Researcher: The surface in question is a hydrophobic stretch of sheet and helix, bordered by lysines and arginines, on the ribonuclease P protein component from Cytophagales.

The target is: MGTFTEHSAEEQPLSYRFPKEERLRSKKLIEQLFREGSSFNSYPLRFVALQVPGSAELPVQVLVSVSKRSFKKAVDRNRIKRQMREAYRLHKHTLSKANPEGGTWCIGILYIGKEKSPFNVISKKLNLGLERLLTK

The starting nanobody is: EVQLVESGGGLVQPGRSLTLSCAASGFTSSVFEMGWYRQAPGKQRELVAAIDDDRITYADSVKGRFTISRDNAKNSIYLQMNSLRPEDTALYYCARRPLFDEFGIFEYWGQGTQVTVSS

Backbone model:
Amino acid sequence: MGTFTEHSAEEQPLSYRFPKEERLRSKKLIEQLFREGSSFNSYPLRFVALQVPGSAELPVQVLVSVSKRSFKKAVDRNRIKRQMREAYRLHKHTLSKANPEGGTWCIGILYIGKEKSPFNVISKKLNLGLERLLTK
Amino acid sequence: EVQLVESGGGLVQPGRSLTLSCAASGFTSSVFEMGWYRQAPGKQRELVAAIDDDRITYADSVKGRFTISRDNAKNSIYLQMNSLRPEDTALYYCARRPLFDEFGIFEYWGQGTQVTVSS
Repeated sequence: MGTFTEHSAEEQPLSYRFPKEERLRSKKLIEQLFREGSSFNSYPLRFVALQVPGSAELPVQVLVSVSKRSFKKAVDRNRIKRQMREAYRLHKHTLSKANPEGGTWCIGILYIGKEKSPFNVISKKLNLGLERLLTK
Repeated sequence: EVQLVESGGGLVQPGRSLTLSCAASGFTSSVFEMGWYRQAPGKQRELVAAIDDDRITYADSVKGRFTISRDNAKNSIYLQMNSLRPEDTALYYCARRPLFDEFGIFEYWGQGTQVTVSS
């Protein structure tokens, strides 16, 4: 008689959380990202990304945001941001496959669509964007 | 550090034209709009014209008379103001404003250039 502990992989190295430490908040890094970063679209998303060597406290820092011009109401922008964060959490370990040169990926993921999208579209296009960062 | 420097204001007679310039230091903008705003004495600051990578926006009161343009090589925007009216008298500001909420700390404004239209 006994209850099995099915979670013996208890100390999984992979977390599906989006903690504050992985959120890009440094003004210096954000300025550098938009000055020097590469951008591309995975519509309805736009990615801006920069790998910054020698400053890596974490391997990846991400921000998400929604266009104020397309969505005037904060409640709509916050709903879309929640969807983007959920999609990121599901796919974040795509970046664990990146070639680490001892730096930090700084990534901005921007919703540029003019209308709301279903979660499955956001999730697919976000993952495609993350995979594109892994290729030159 | 981003700095916005306006020039080209002055005193002109109704019906004449002016061109305002705004030079920005040290950036290109894929996530910002640049624009002209104005504030007349006793009134709230209002949008005149804005430009970003996707579109140009004008206030209704200036459509057909004013034209905003951008020179990315010089990091500058311009406002061509034709058929000026006394109601266009105001302090004109250049601004770089984020298109996205999380970038509000990167909103920058110039000091303004005065445009006075009087007979």

Modeller: Structures and binding effects alike are predicted from modelled interfaces, not measured. Numbering runs sequentially along each chain, without an antibody scheme.

Researcher: Is binding lower or higher after I56N in the binder's CDR2?

Modeller: Neither; it is predicted to be essentially the same. Neither side chain keeps contact with the target, which may explain the indifference.

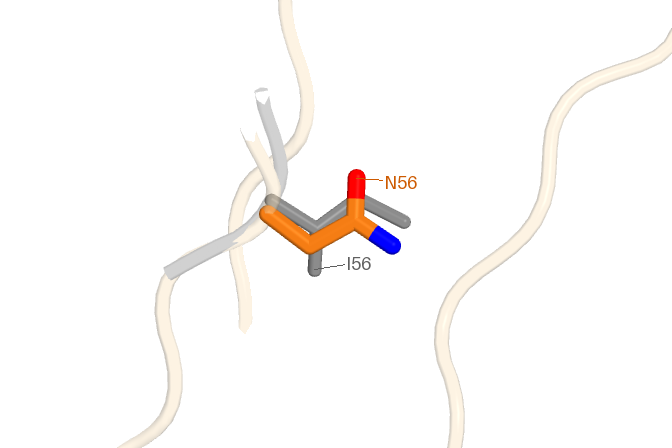
I56N, with the old side chain gray and the new one orange; target residues, blue in close-ups, are too distant to appear here. Throughout, dashed lines are the polar contacts of just the one model drawn; the text goes by what most predictions agree on, which may be fewer bonds.

Researcher: Suppose D54N goes into the same loop. What happens to binding?

Modeller: Predicted binding stays put. D54 only grazes target R69, and the neutral amide finds no lasting partner. Binder E102 gains contact with target L63, without evident benefit.

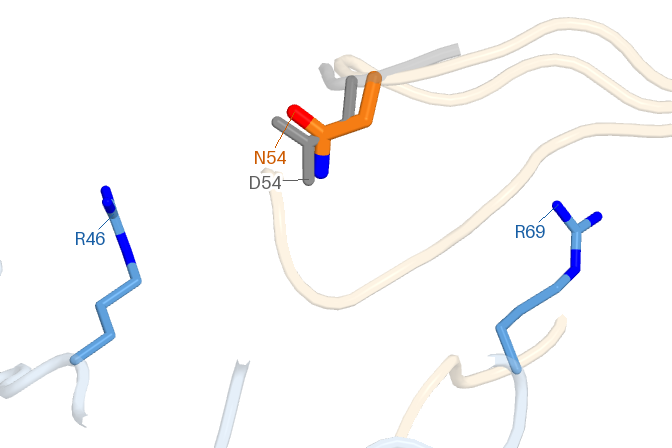
D54N with target R46 and R69.

Researcher: How does F100W in CDR3 affect the bound state?

Modeller: It is predicted to be destabilised. F100 lies against target S65, V66, S67 and L110. The larger indole may fit poorly, but the mutant cannot be placed reliably enough to tell.

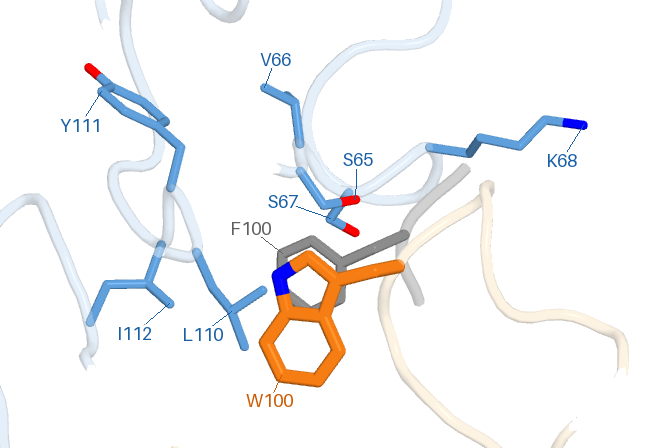
F100W with target S65, V66, S67 and L110.

Researcher: Is binding lower or higher after R55D in CDR2?

Modeller: Lower, by prediction. R55 rests against target R69, positive beside positive, so an acid looks attractive. Yet the mutant has no dependable pose, leaving the loss unexplained.

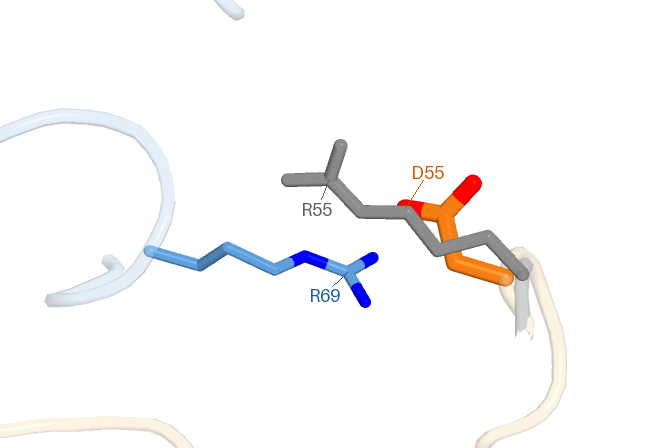
R55D laid onto the earlier pose, with target R69.

Researcher: What happens to binding with S30Q in CDR1?

Modeller: It is expected to hold steady. Serine skims target R46, whereas Q30 makes a backbone hydrogen bond with it, and binder T28 meets target R35. These additions bring no clear advantage.

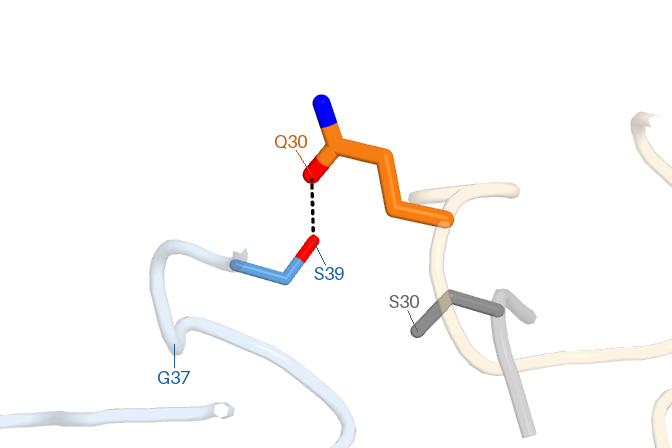
S30Q with target G37 and S39.

Researcher: How would you characterise the impact of F100A?

Modeller: The modelled bound state is essentially unaltered. Alanine only brushes target S65, V66 and L110, and binder F103 leaves L110. However, binder L99 reaches L110, while binder E33 meets target R69 and binder S30 hydrogen-bonds to target S39. Those adjustments may compensate for the missing ring.

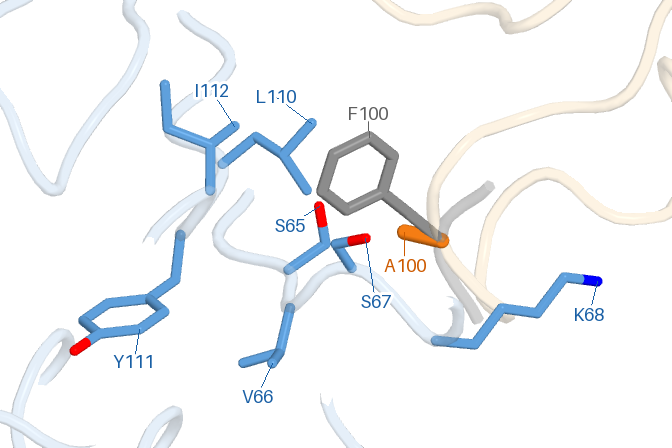
F100A with target S65, V66, S67 and L110.

Researcher: Is binding lower or higher after F100L?

Modeller: Lower, the prediction says. Leucine replaces the flat ring over target S65 to S67 with a branched chain, and no trustworthy pose emerges. Since alanine is tolerated, lost size or aromaticity alone cannot explain this.

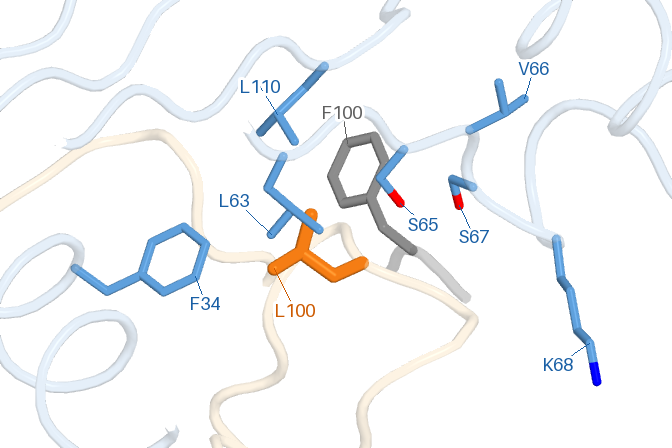
F100L with target F34, L63, S65 to K68, and L110.

Researcher: Still on the starting sequence, what happens with G104E in CDR3?

Modeller: Predicted binding increases, making this the best design so far. Glycine has no stable contact, while glutamate just reaches target K68, and binder F27 settles against target E31 and F34. Charge attraction plausibly helps, though replacing a flexible glycine could also reshape the loop.

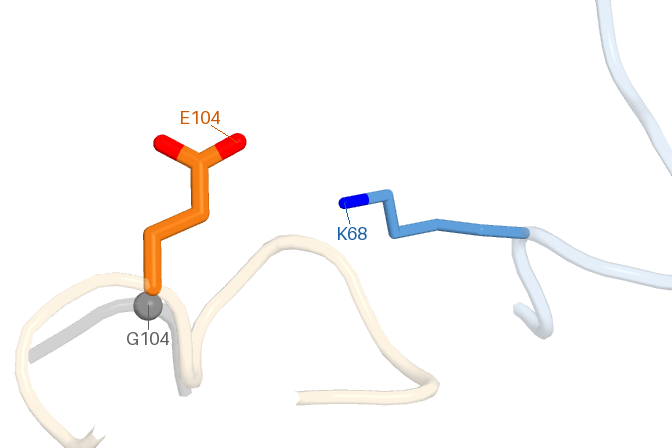
G104E with target K68.

Researcher: With G104E carried forward, how does F103Y affect the bound state?

Modeller: It is computed to be destabilised. F103 in CDR3 nestles among target I30, F34, L63 and L110, whereas tyrosine holds no consistent contact. That hydrophobic patch probably offers its hydroxyl no hydrogen-bond partner.

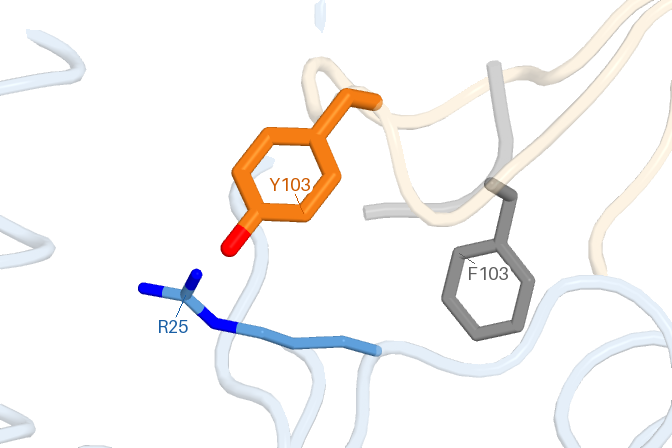
F103Y with target R25, the old binder laid onto the new pose.

Researcher: Is binding lower or higher after F106Y in CDR3?

Modeller: Lower, as modelled. Both rings lie against K27, I30 and E31 on the target's helix, so the contacts do not reveal why the hydroxyl is unfavourable.

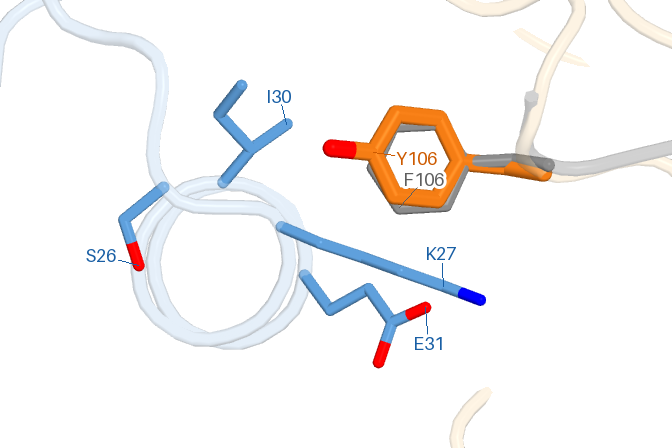
F106Y with target S26, K27, I30 and E31.

Researcher: Suppose E104Y is introduced. What happens to binding?

Modeller: It is predicted to decrease. Tyrosine gives up the light contact with target K68 and finds no replacement. This suggests that glutamate's charge matters, beyond simply replacing glycine.

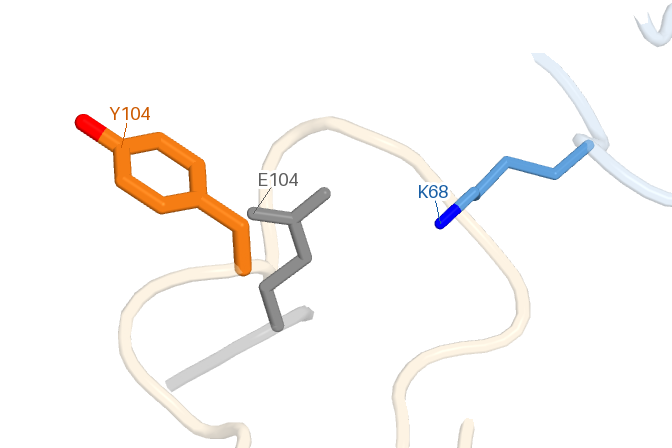
E104Y with target K68.

Researcher: How would you characterise R55D now that E104 is present?

Modeller: The predicted bound state is again destabilised. This time aspartate forms a salt bridge with target R69, replacing the like-charge pairing. The contacts do not explain the loss, and an appealing local pair evidently need not improve the whole interface.

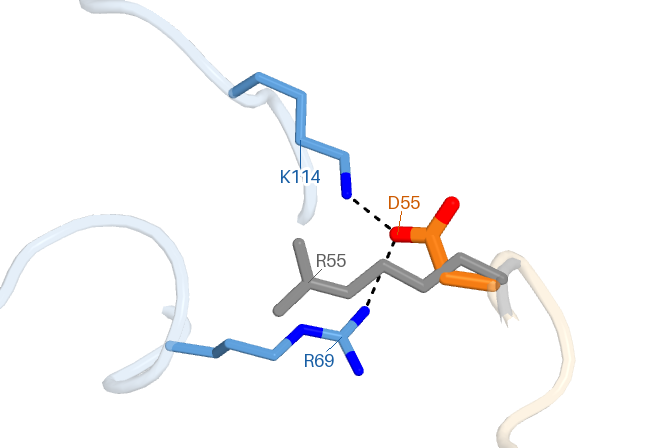
R55D with target R69 and K114, the old binder laid onto the new pose.

Researcher: Is binding lower or higher after D53G/F106Y?

Modeller: Far lower, by prediction. Position 53 in CDR2 has no persistent contact before or after, and Y106 retains target K27, I30 and E31. F106Y alone is already unfavourable; glycine may add to that by loosening CDR2, but D53G is not seen alone.

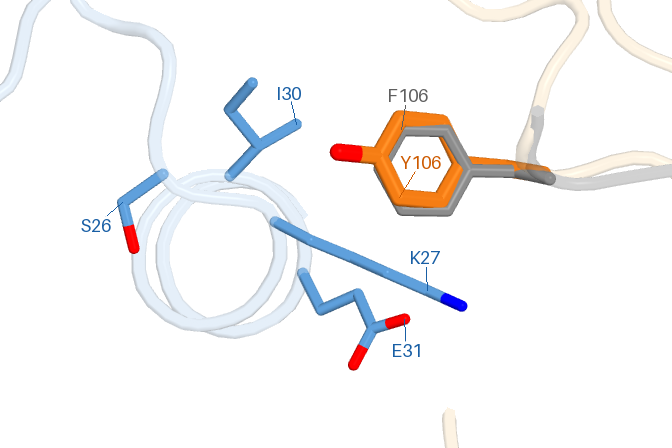
F106Y with target S26, K27, I30 and E31.

Researcher: What happens to binding with S30N?

Modeller: Computed binding increases, and this becomes the best design so far. Asparagine loses serine's faint contact with target R46 and gains no partner, but the pose shifts. Binder V2 meets target R35, binder T28 forms a backbone hydrogen bond with that arginine's backbone, and binder F32 reaches target L110. Meanwhile binder F27, V31 and D52 lose target E31, F34 and R69, respectively. The benefit seems to come indirectly, through reseating the binder.

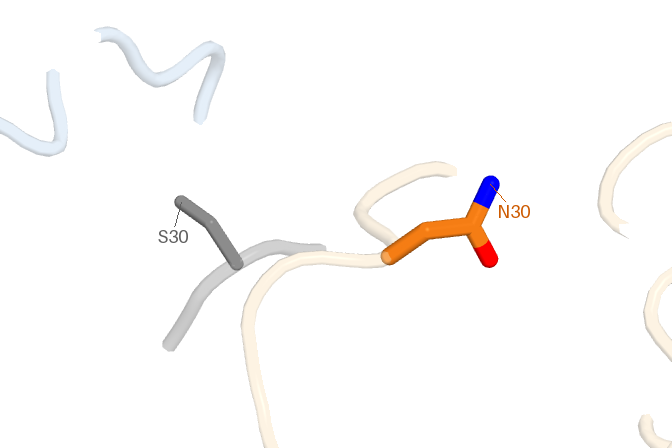
S30N, the old binder laid onto the new pose, with no target residue near enough to draw.

Researcher: Keeping S30N/G104E, how does F32Y affect the bound state?

Modeller: It is predicted to be greatly destabilised. F32 in CDR1 now sits against target F34 and L110. Burying a hydroxyl there may be costly, although the mutant's placement is too uncertain to confirm that.

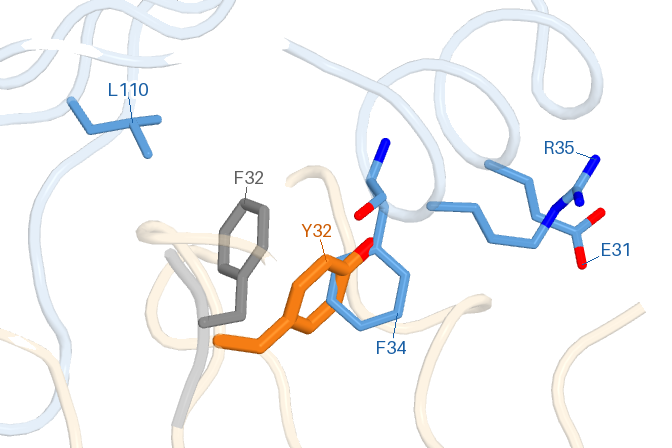
F32Y laid onto the earlier pose, with target E31, F34, R35 and L110.

Researcher: Is binding lower or higher after D54N/I105E?

Modeller: Higher, as modelled, and both substitutions join the best design so far. Position 54 trades a glancing contact with target I112 for a hydrogen bond to target N41. In CDR3, E105 keeps isoleucine's packing against target K27 and adds a salt bridge to it. Binder V31 also reaches target V48. D54N alone is neutral on the starting design, but the pose has since moved, so neither substitution can take sole credit.

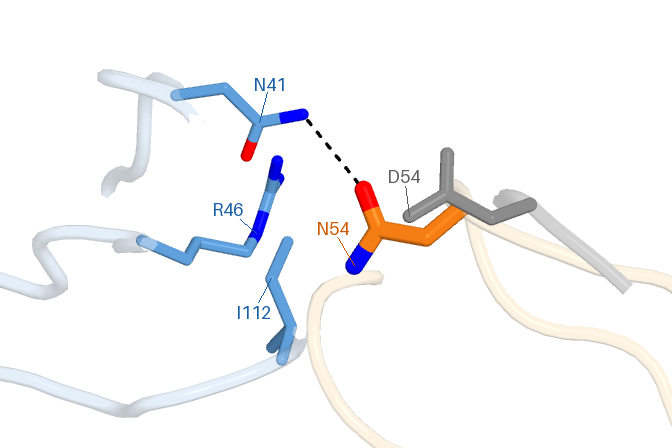
D54N with target N41, R46 and I112.

Researcher: Suppose F100M/F103Q is introduced. What happens to binding?

Modeller: It is expected to decrease. Methionine preserves the contacts of F100, but glutamine keeps only target F34, losing I30, L33 and L63. Binder V2, F32 and R96 also lose packing, while binder V31 and D101 gain contacts. A polar amide probably covers the hydrophobic patch poorly, though the two substitutions are not separated.

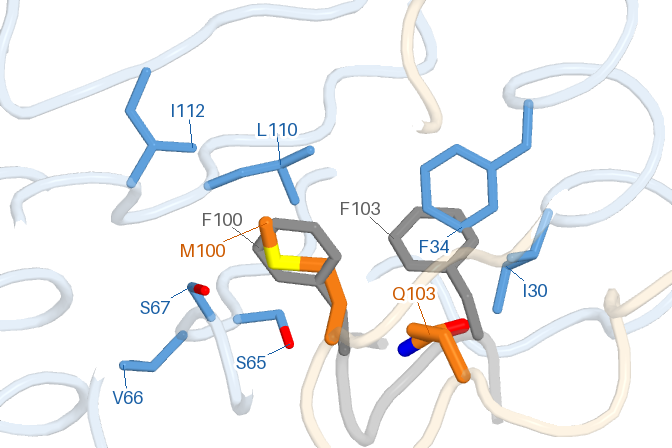
F100M/F103Q with target I30, F34, S65 to S67, and L110.

Researcher: How would you characterise the impact of N30D?

Modeller: The computed bound state is destabilised. Both side chains merely graze target R46, so the new charge earns no salt bridge. Hydrogen bonds from binder N54 to target N41 and from binder R96 to the backbone of target F34 disappear, which may account for the decline.

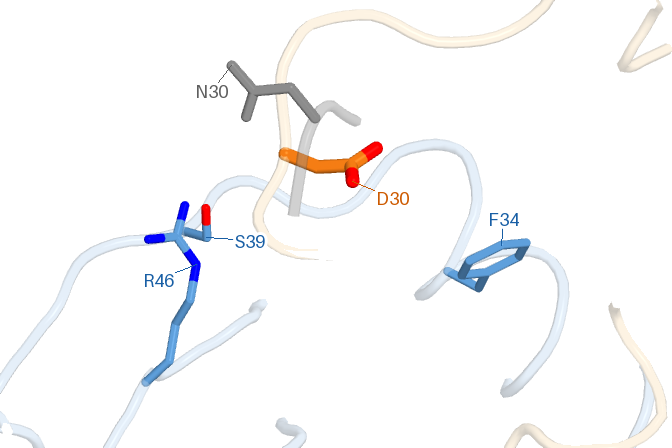
N30D with target F34, S39 and R46.

Researcher: Which design is best overall?

Modeller: The one carrying S30N/D54N/G104E/I105E. It is predicted to bind far better than the start, with moderate confidence in its interface.

Its sequence is: EVQLVESGGGLVQPGRSLTLSCAASGFTSNVFEMGWYRQAPGKQRELVAAIDDNRITYADSVKGRFTISRDNAKNSIYLQMNSLRPEDTALYYCARRPLFDEFEEFEYWGQGTQVTVSS

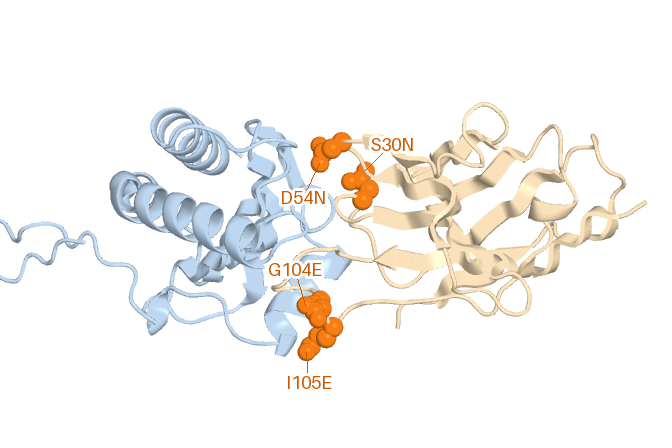
The final complex, with the target pale blue, the binder pale orange and side chains that differ from the start as orange spheres.

Researcher: What does this target want from a binder?

Modeller: The predictions favour a hydrophobic centre with acids alongside. Binder F32, F103 and F106 cover the patch around target I30, F34, L63 and L110, and each fares better as phenylalanine than tyrosine. In CDR3, D101, E102, E104 and E105 form salt bridges along the target's basic rim of K27, K68, R77 and K81.

Around the edge, binder T28 and S29 hydrogen-bond to the backbone of target R35. Asparagine is favoured at binder position 30, and at 54 in company with E105. Binder R55 is worth keeping, and ends up hydrogen-bonded to target S70 and the backbone of I112.

The predictions discourage hydroxyls on those central rings, tyrosine at binder position 104, and tryptophan or leucine at 100, although alanine is tolerated there in the starting design. Acids also need careful placement: aspartate at binder position 30 or 55 is disfavoured even beside a target arginine.